# Mutating a nanobody against a DUF2442 protein

A lone histidine, in a loop just beyond a helix bearing two phenylalanines, marked this site on a DUF2442 domain-containing protein from a Chlorobiales bacterium. The binder was a nanobody. All structures here were computer models, and every binding outcome was predicted from them rather than measured.

Target sequence: MNTSANREPLAKMVSFGEHTFNVELEDGRILCVPYSWYPRLIGASKAQLENYRLIAGGEGISWEALDEDISIDGLIQGKADGTNFARKFWQAHPEHRPNFVRDSAA

Starting nanobody: EVQLVESGGGQVETGGSLRLSCQASGSLSSIFLMAWFRQRPGKEREFVATIFINSGRTTYGSSVKGRFTISRDNAKSTVYLQMNSLKPEDTAVYYCYAFEGEDISWGQGTQVTVSS

Modelled complex:
């Protein structure tokens, strides 16, 4: 019996590599996400990254000390950090800018 | 907006050492990263070194890696650039930089001259 109608995929754990983090979902998928999508994570130590909580039963990942919350639905939809902090950071540091983020004004 | 004041520039012989300082107004805790950039004669401003304030992680430009070290003293709200094994091509105006998220701040610059 399929009971997954209207359910969002949930995170069950996060692991950290050198340039990416991996979000393991309860449905067996693994999302590999570059840190550059979420600039607040770029400068973090491994200990700070590992100090995360799953929130709302796995609908999100929270790093309280880094002031970063990420929704799983947003990750699945391919949504990077949409904040003004991220936009300004990528403008000032293009070496950390994700390929899908366009140069401003040309 | 944080104010940045550099010091420690001057003239030094090839192979010598110099330490630049950058004092920030107020606590470093509001700053995401601090960095040093330099502008060599006739060149564009180029990246030298970064320190991420929260973690203490550092990164370096390829031309200075292994010779320069960025560090911080949170109690003094100060970031340092220790420059060793200096070469004539390191002659430049060195600028302190801070990224606070809403604001980017630059210092006035300090001249470093490396004589042969």
């Amino acid at each position: 019996m399929n009971t997954s109608a209207n359910r969002e995929p949930l995170a069950k754990m996060v692991s950290f590599g050198e340039h990416t983090f991996n979000v393991e979902l309860e449905d067996g998928r693994i999302l590999c996400v570059p840190y550059s999508w979420y600039p607040r994570l770029i400068g973090a130590s491994k200990a700070q990254l590992e100090n995360y909580r799953l929130i709302a039963g796995g609908e999100g990942i929270s790093w309280e000390a880094l002031d970063e919350d990420i929704s799983i639905d947003g990750l699945i939809q391919g949504k990077a950090d949409g904040t003004n902090f991220a936009r300004k950071f990528w403008q000032a540091h293009p070496e950390h800018r994700p390929n899908f983020v366009r140069d401003s004004a040309a | 907006e944080v104010q940045l004041v550099e010091s420690g520039g001057g003239q030094v012989e090839t192979g010598g050492s110099l330490r630049l300082s950058c004092q920030a107004s107020g606590s470093l805790s509001s700053i995401f990263l601090m960095a040093w950039f330099r502008q060599r004669p006739g060149k564009e401003r180029e990246f030298v070194a970064t320190i991420f304030i929260n973690s203490g992680r550092t990164t370096y430009g390829s031309s200075v890696k292994g010779r320069f070290t960025i560090s911080r003293d949170n109690a003094k709200s100060t970031v340092y650039l220790q420059m060793n094994s200096l070469k004539p091509e390191d002659t430049a105006v060195y600028y302190c930089y801070a990224f606070e998220g809403e604001d980017i701040s630059w210092g006035q610059g300090t001249q470093v001259t490396v004589s042969s």

Positions were numbered sequentially along each chain, not by an antibody scheme. Every mutation was in the nanobody, and each round was compared with the reference, the best design up to that point.

## Round 1: N54S and F99L

The mutations were N to S at position 54 in CDR2 and F to L at position 99 in CDR3. N54 had hydrogen-bonded to target Q48, while F99 lay against target F85, K88 and F89.

The pair came out far behind in the prediction, with no reliable binding pose. Shortening both side chains may have cost too much contact, but their effects could not be separated.

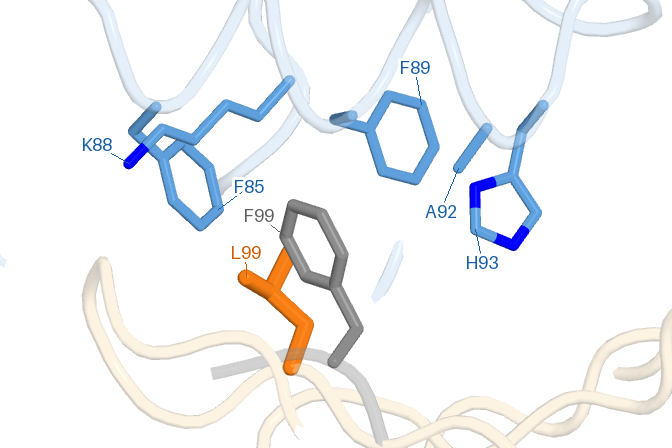
F99L near target F85, K88 and F89, with the old side chain gray, the new one orange and target residues blue. In every panel, a dashed line is a polar contact in that particular model; only those that persist from model to model count as bonds in the text.

## Round 2: I104Y

Next came I to Y at position 104 in CDR3, where isoleucine had only grazed target A92.

This variant ranked lower, and its placement was uncertain. The larger ring may have fitted poorly, though no dependable contacts were available to explain the result.

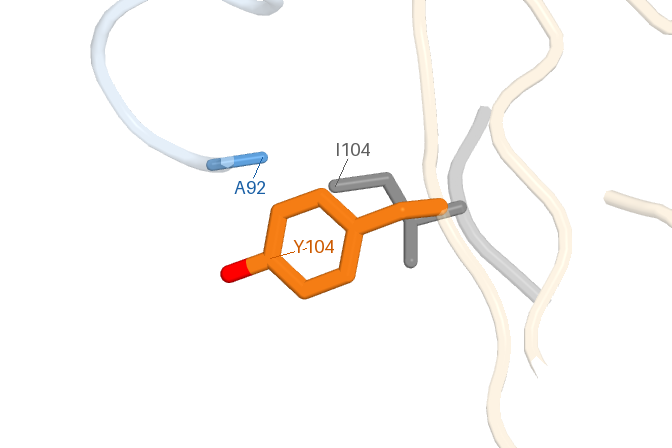
I104Y beside target A92.

## Round 3: F32Y and L33E

CDR1 received F to Y at position 32 and L to E at position 33. F32 had rested on target R40, F85 and F89, and L33 on target H93.

The modelled interface improved, and this design became the reference. Y32 kept the two phenylalanine contacts and hydrogen-bonded to the target backbone at P39 and G43. E33 lay against F89 and H93 and hydrogen-bonded to the histidine. Nanobody Y97 moved from H93 to A92, while framework residues F37 and F47 gained contact with A92 and H93, respectively. A carboxylate is a good partner for a histidine ring NH, which may have encouraged this arrangement, but neither mutation could be credited alone.

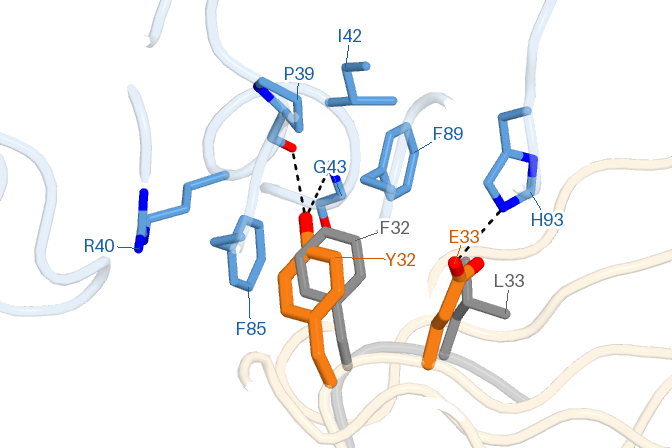
F32Y and L33E with target P39, G43, F85, F89 and H93.

## Round 4: R57K

The mutation was R to K at position 57 in CDR2. Arginine had hydrogen-bonded to the backbone of target I42.

Lysine came out ahead in the prediction and was carried into the reference alongside Y32 and E33. It kept both the positive charge and the same hydrogen bond, so the contacts did not explain the gain.

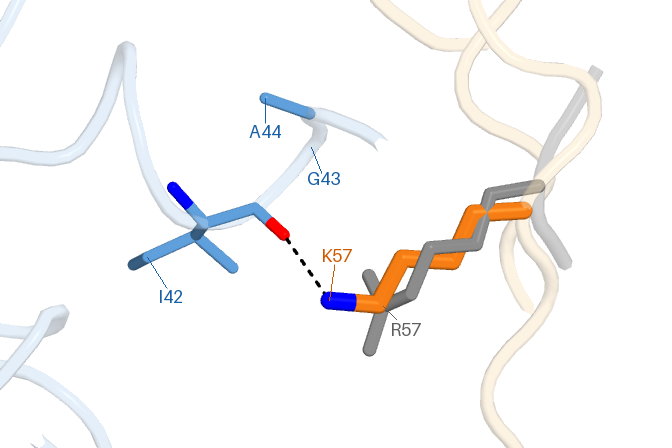
R57K near target I42, G43 and A44.

## Round 5: S55N

CDR2 received S to N at position 55. Serine had hydrogen-bonded to the backbone of target G43 and nestled against A44 and S45.

The mutation was predicted to destabilize the complex greatly. N55 bonded instead to the backbone of I42 and A44 and lay against G43, A44 and S45. Nanobody T50 gained contact with H93, but K57 lost its bond to I42. The larger amide probably disturbed a close fit, showing that new hydrogen bonds can come at a neighbor's expense.

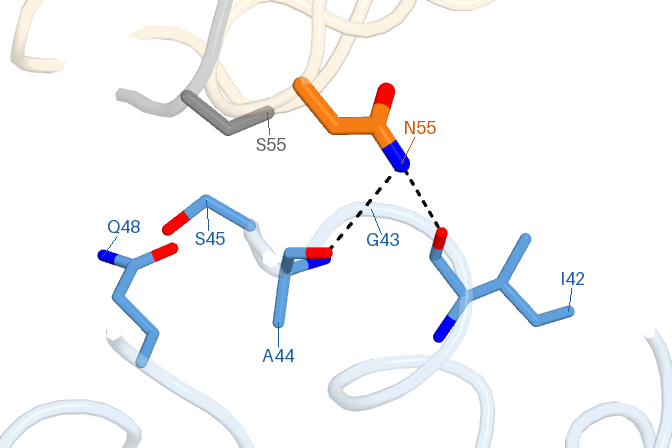
S55N beside target I42, G43, A44 and S45.

## Round 6: E33L and G101N

This round combined E to L at position 33 with G to N at position 101 in CDR3. E33 had contacted target F89 and hydrogen-bonded to H93, while G101 had brushed F85 and K88.

The modelled interface deteriorated sharply. L33 still met F89 and H93 but could not hydrogen-bond, and N101 only skimmed F85. Nanobody Y97 returned to H93, F37 and F47 lost their contacts, and F52 left F89. This reversal suggested that glutamate had organized the region, although N101 may have contributed.

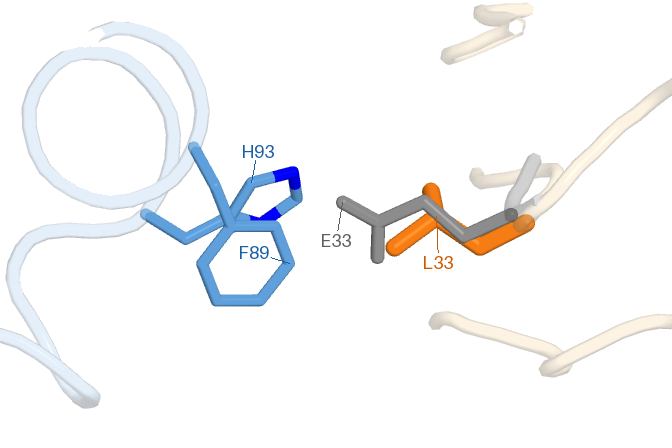
E33L beside target F89 and H93.

## Round 7: Y32G and F52S

The mutations were Y to G at position 32 and F to S at position 52 in CDR2. In the reference, Y32 had bonded to the target backbone at P39 and G43 and lain against R40, F85 and F89. F52 had covered G43 and F89.

The variant ranked far lower and had no convincing pose. Removing both rings probably took away much of the nonpolar surface facing F89.

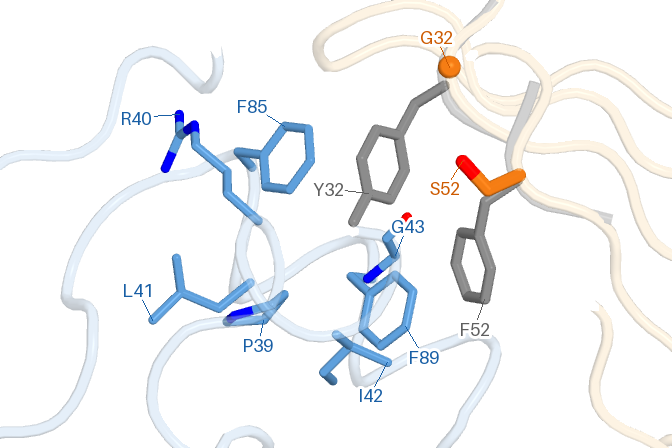
Y32G and F52S, overlaid on the reference pose, with target R40, G43, F85 and F89.

## Round 8: E33V and E102D

E to V at position 33 accompanied E to D at position 102 in CDR3. E33 had engaged target F89 and H93, and the backbone of E102 had hydrogen-bonded to K88.

The combination was computed to be highly unfavorable. V33 scarcely reached F89 or H93, and D102 only grazed K88. Again nanobody Y97 returned to H93 while F37 and F47 lost contact. Seeing this shift twice strengthened the inference that E33 maintained the arrangement around the histidine.

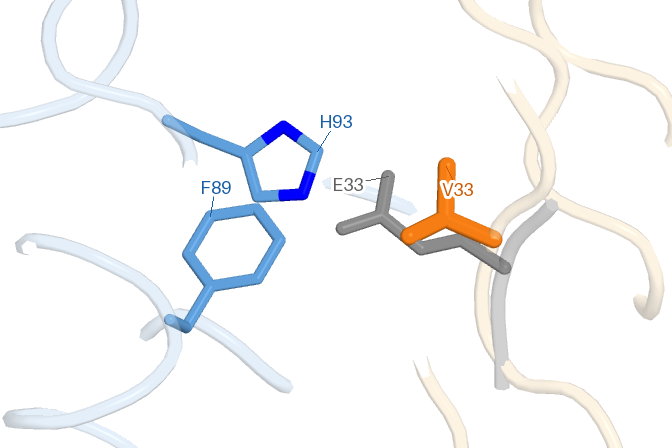
E33V near target F89 and H93.

## Round 9: S55H and G101V

This round made S to H at position 55 and G to V at position 101. S55 had fitted against target G43, A44 and S45, while G101 had lightly touched F85 and K88.

The design fell far behind in the prediction and could not be placed reliably. Histidine may have been too bulky for the serine's spot, and branched valine may also have restricted CDR3.

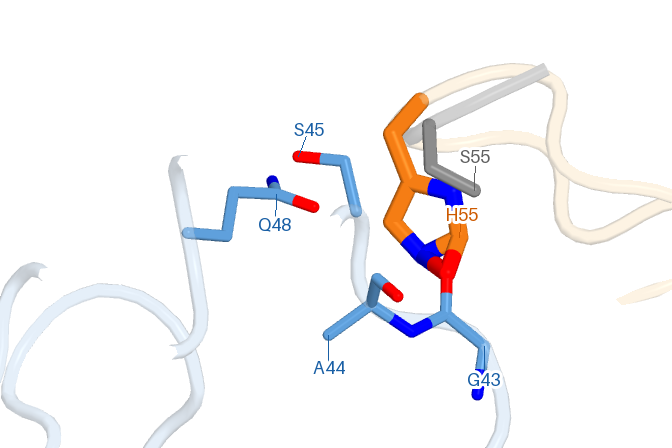
S55H near target G43, A44 and S45.

## Round 10: F52Y and G101K

F to Y at position 52 was paired with G to K at position 101. F52 had lain against target G43 and F89, and G101 had been marginally in contact with F85 and K88.

The ranking was essentially unchanged, and the reference stayed. Y52 preserved the ring's contacts, while K101 found no lasting partner. Nanobody E102 gained contact with F85, and E33 lost contact with F89. Both mutations seemed tolerated, though opposing effects could have cancelled.

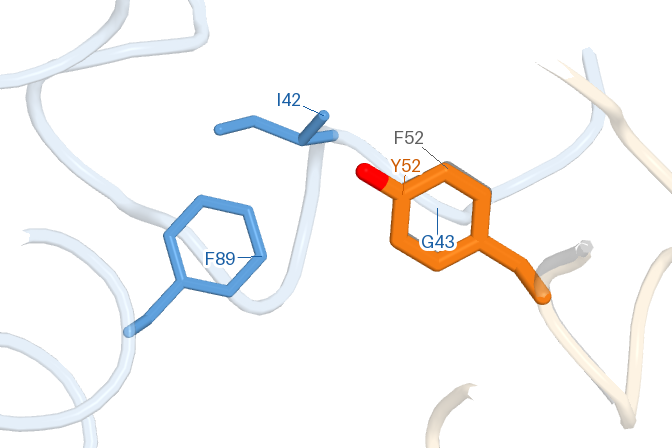
F52Y beside target G43 and F89.

## Round 11: E33R and S55R

The mutations were E to R at position 33 and S to R at position 55. E33 had hydrogen-bonded to target H93, and S55 to the backbone of G43.

Together they were predicted to be strongly destabilizing, and no trustworthy pose emerged. Arginine reversed the charge facing H93 and added considerable bulk at position 55, either of which could have been responsible.

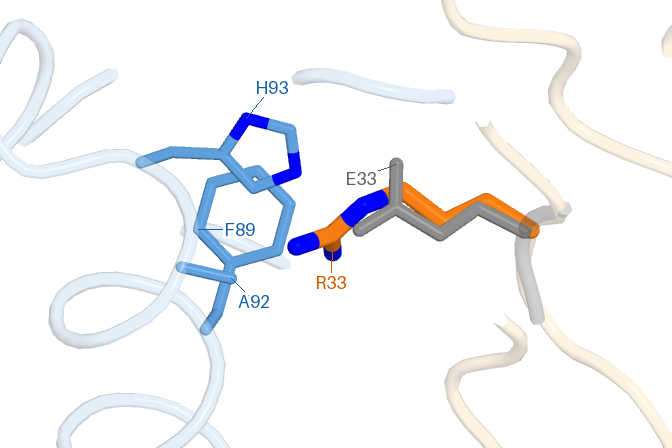
E33R, overlaid on the reference pose, near target F89, A92 and H93.

## Round 12: Y32W and E102S

Y to W at position 32 came with E to S at position 102. Y32 had bonded to the target backbone at P39 and G43 and contacted R40, F85 and F89. E102 had bonded to K88 through its own backbone.

The modelled interface deteriorated greatly. W32 lay against P39, R40, F85 and F89 without the hydrogen bonds, S102 hardly reached K88, and E33 lost contact with F89. The larger ring may have crowded its neighbor, or losing the acid near K88 may have been costly.

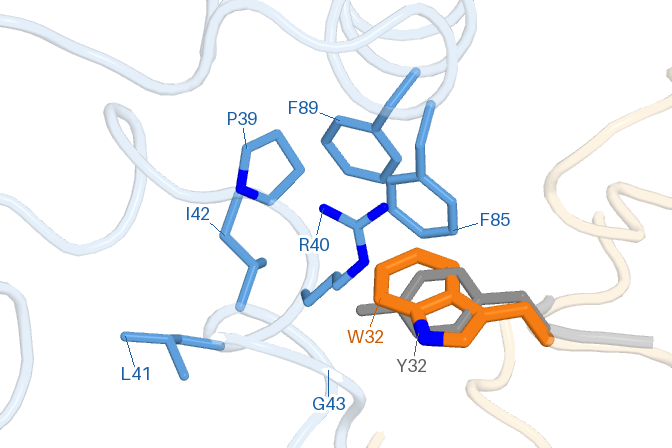
Y32W among target P39, R40, F85 and F89.

## Round 13: F52S

Here F to S at position 52 was tested alone. The phenylalanine had spanned target G43 and F89.

It ranked far lower, with no dependable pose. This mutation was therefore sufficient for a loss like that in round 7. Since tyrosine had appeared acceptable, the position probably needed a broad ring to cover the flat surface offered by G43.

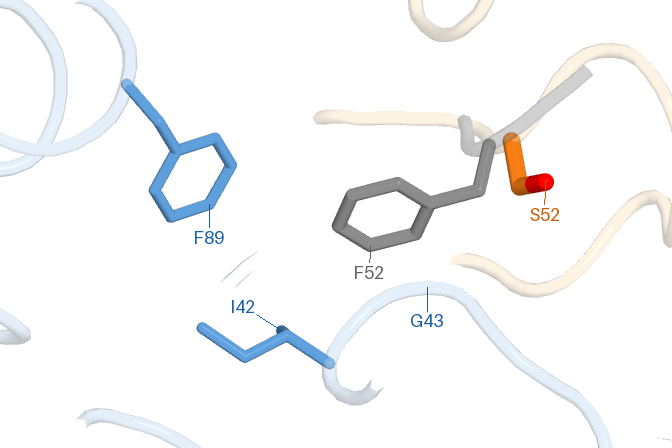
F52S, overlaid on the reference pose, near target I42, G43 and F89.

## Round 14: S55Q and K57R

CDR2 received S to Q at position 55 and K to R at position 57. The old residues had hydrogen-bonded to the target backbone at G43 and I42, respectively.

The pair came out far behind in the prediction, its pose unresolved. Arginine had ranked below lysine before but had still reached I42, making the longer glutamine the likelier source of disruption.

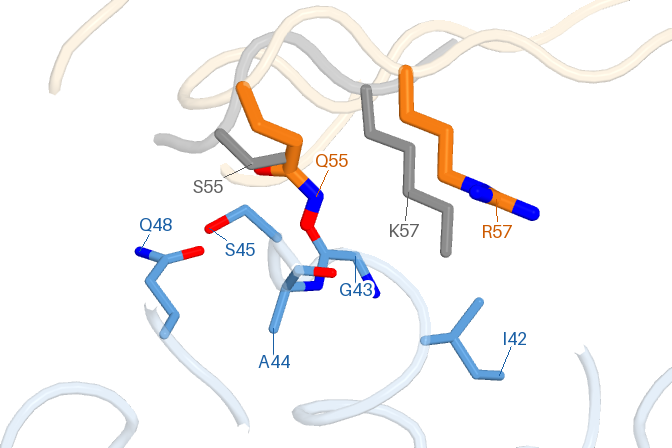
S55Q and K57R near target I42, G43, A44 and S45.

## Round 15: S55N and K57M

S to N at position 55 was combined with K to M at position 57, again replacing the partners of the target's G43 and I42 backbone.

This was computed to be very unfavorable, and the model gave no reliable placement. Methionine lacked lysine's hydrogen-bond donor, but N55 had already been costly alone, so methionine's share remained unclear.

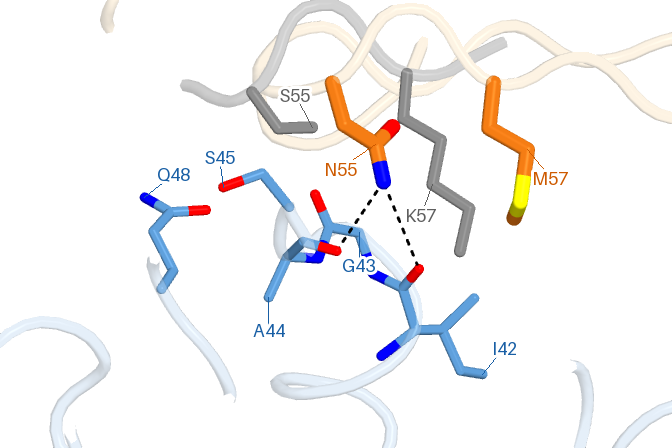
S55N and K57M near target I42, G43, A44 and S45.

## Round 16: F99Y and E102D

CDR3 received F to Y at position 99 and E to D at position 102. F99 had rested against target F85, K88 and F89, while the E102 backbone had bonded to K88.

The variant ranked much lower. Y99 kept the ring's contacts and added a hydrogen bond to the F85 backbone, and D102 retained the bond to K88. The contacts therefore did not account for the loss. Burying a hydroxyl or shortening the acid may have carried a cost.

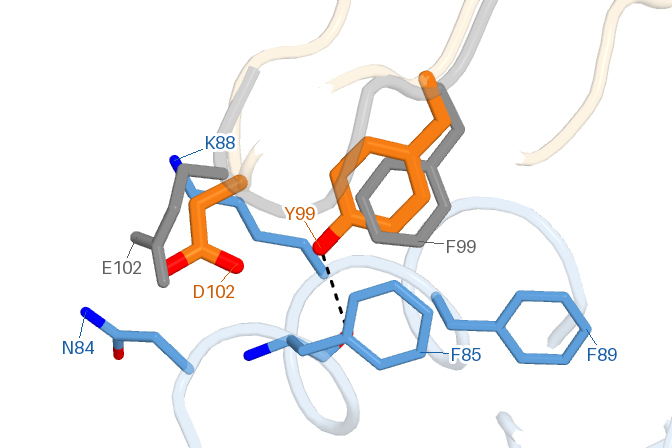
F99Y and E102D with target N84, F85, K88 and F89.

## Round 17: Y32F and F99L

The mutations were Y to F at position 32 and F to L at position 99. Y32 had bonded to the target backbone at P39 and G43 and contacted R40, F85 and F89. F99 had met F85, K88 and F89.

The pair was predicted to stabilize the complex and became the reference. F32 gave up the hydrogen bonds but kept the other contacts. L99 lay against F85 and F89, while nanobody E102 exchanged its bond to K88 for contact with N84. Two slightly smaller, nonpolar side chains may have fitted the phenylalanines better, though neither was tested alone. The result also suggested that Y32's hydroxyl was dispensable, and that L99's effect depended on its partners, given round 1.

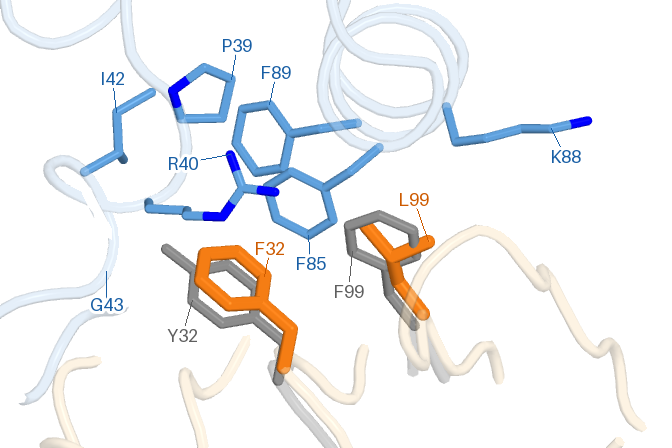
Y32F and F99L with target R40, F85, K88 and F89.

## The resulting design

The round 17 design was the best overall. It ranked far higher than the start and had a confidently predicted interface. Three mutations remained: L to E at position 33, R to K at position 57 and F to L at position 99.

Final nanobody: EVQLVESGGGQVETGGSLRLSCQASGSLSSIFEMAWFRQRPGKEREFVATIFINSGKTTYGSSVKGRFTISRDNAKSTVYLQMNSLKPEDTAVYYCYALEGEDISWGQGTQVTVSS

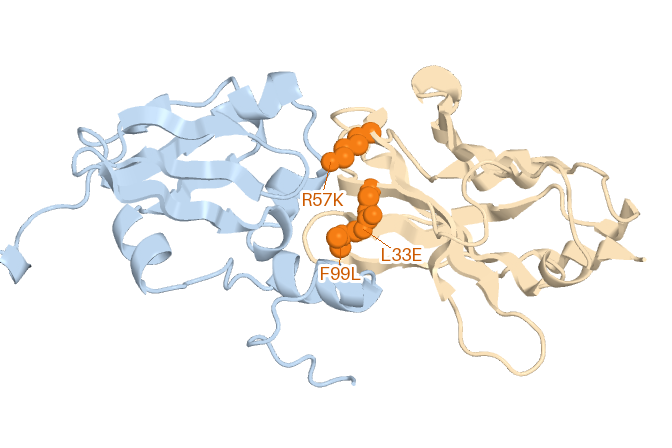
The whole final complex, with the target pale blue, the nanobody pale orange and side chains differing from the start as orange spheres.

## What this target wanted from a binder

The predictions favored nonpolar cover for target F85 and F89, supplied by nanobody F32 and L99, with an aromatic ring at position 52 bridging G43 and F89. At target H93 they favored glutamate at position 33, with nanobody F47 and T50 also against the histidine and F37 and Y97 against neighboring A92.

Along target I42 to S45, they favored a small serine at position 55 and a lysine at position 57, both hydrogen-bonding to backbone. Nanobody E102 and I104 completed the edge at N84 and K88.

The clearest things to avoid were enlarging position 55, removing the ring at 52 and placing tyrosine at 104. Replacing E33, shortening E102, and using glycine or tryptophan at 32 also accompanied large predicted losses, but only in paired mutations. Overall, the predictions favored close fit and a few well-placed polar groups over added bulk or extra hydrogen bonds.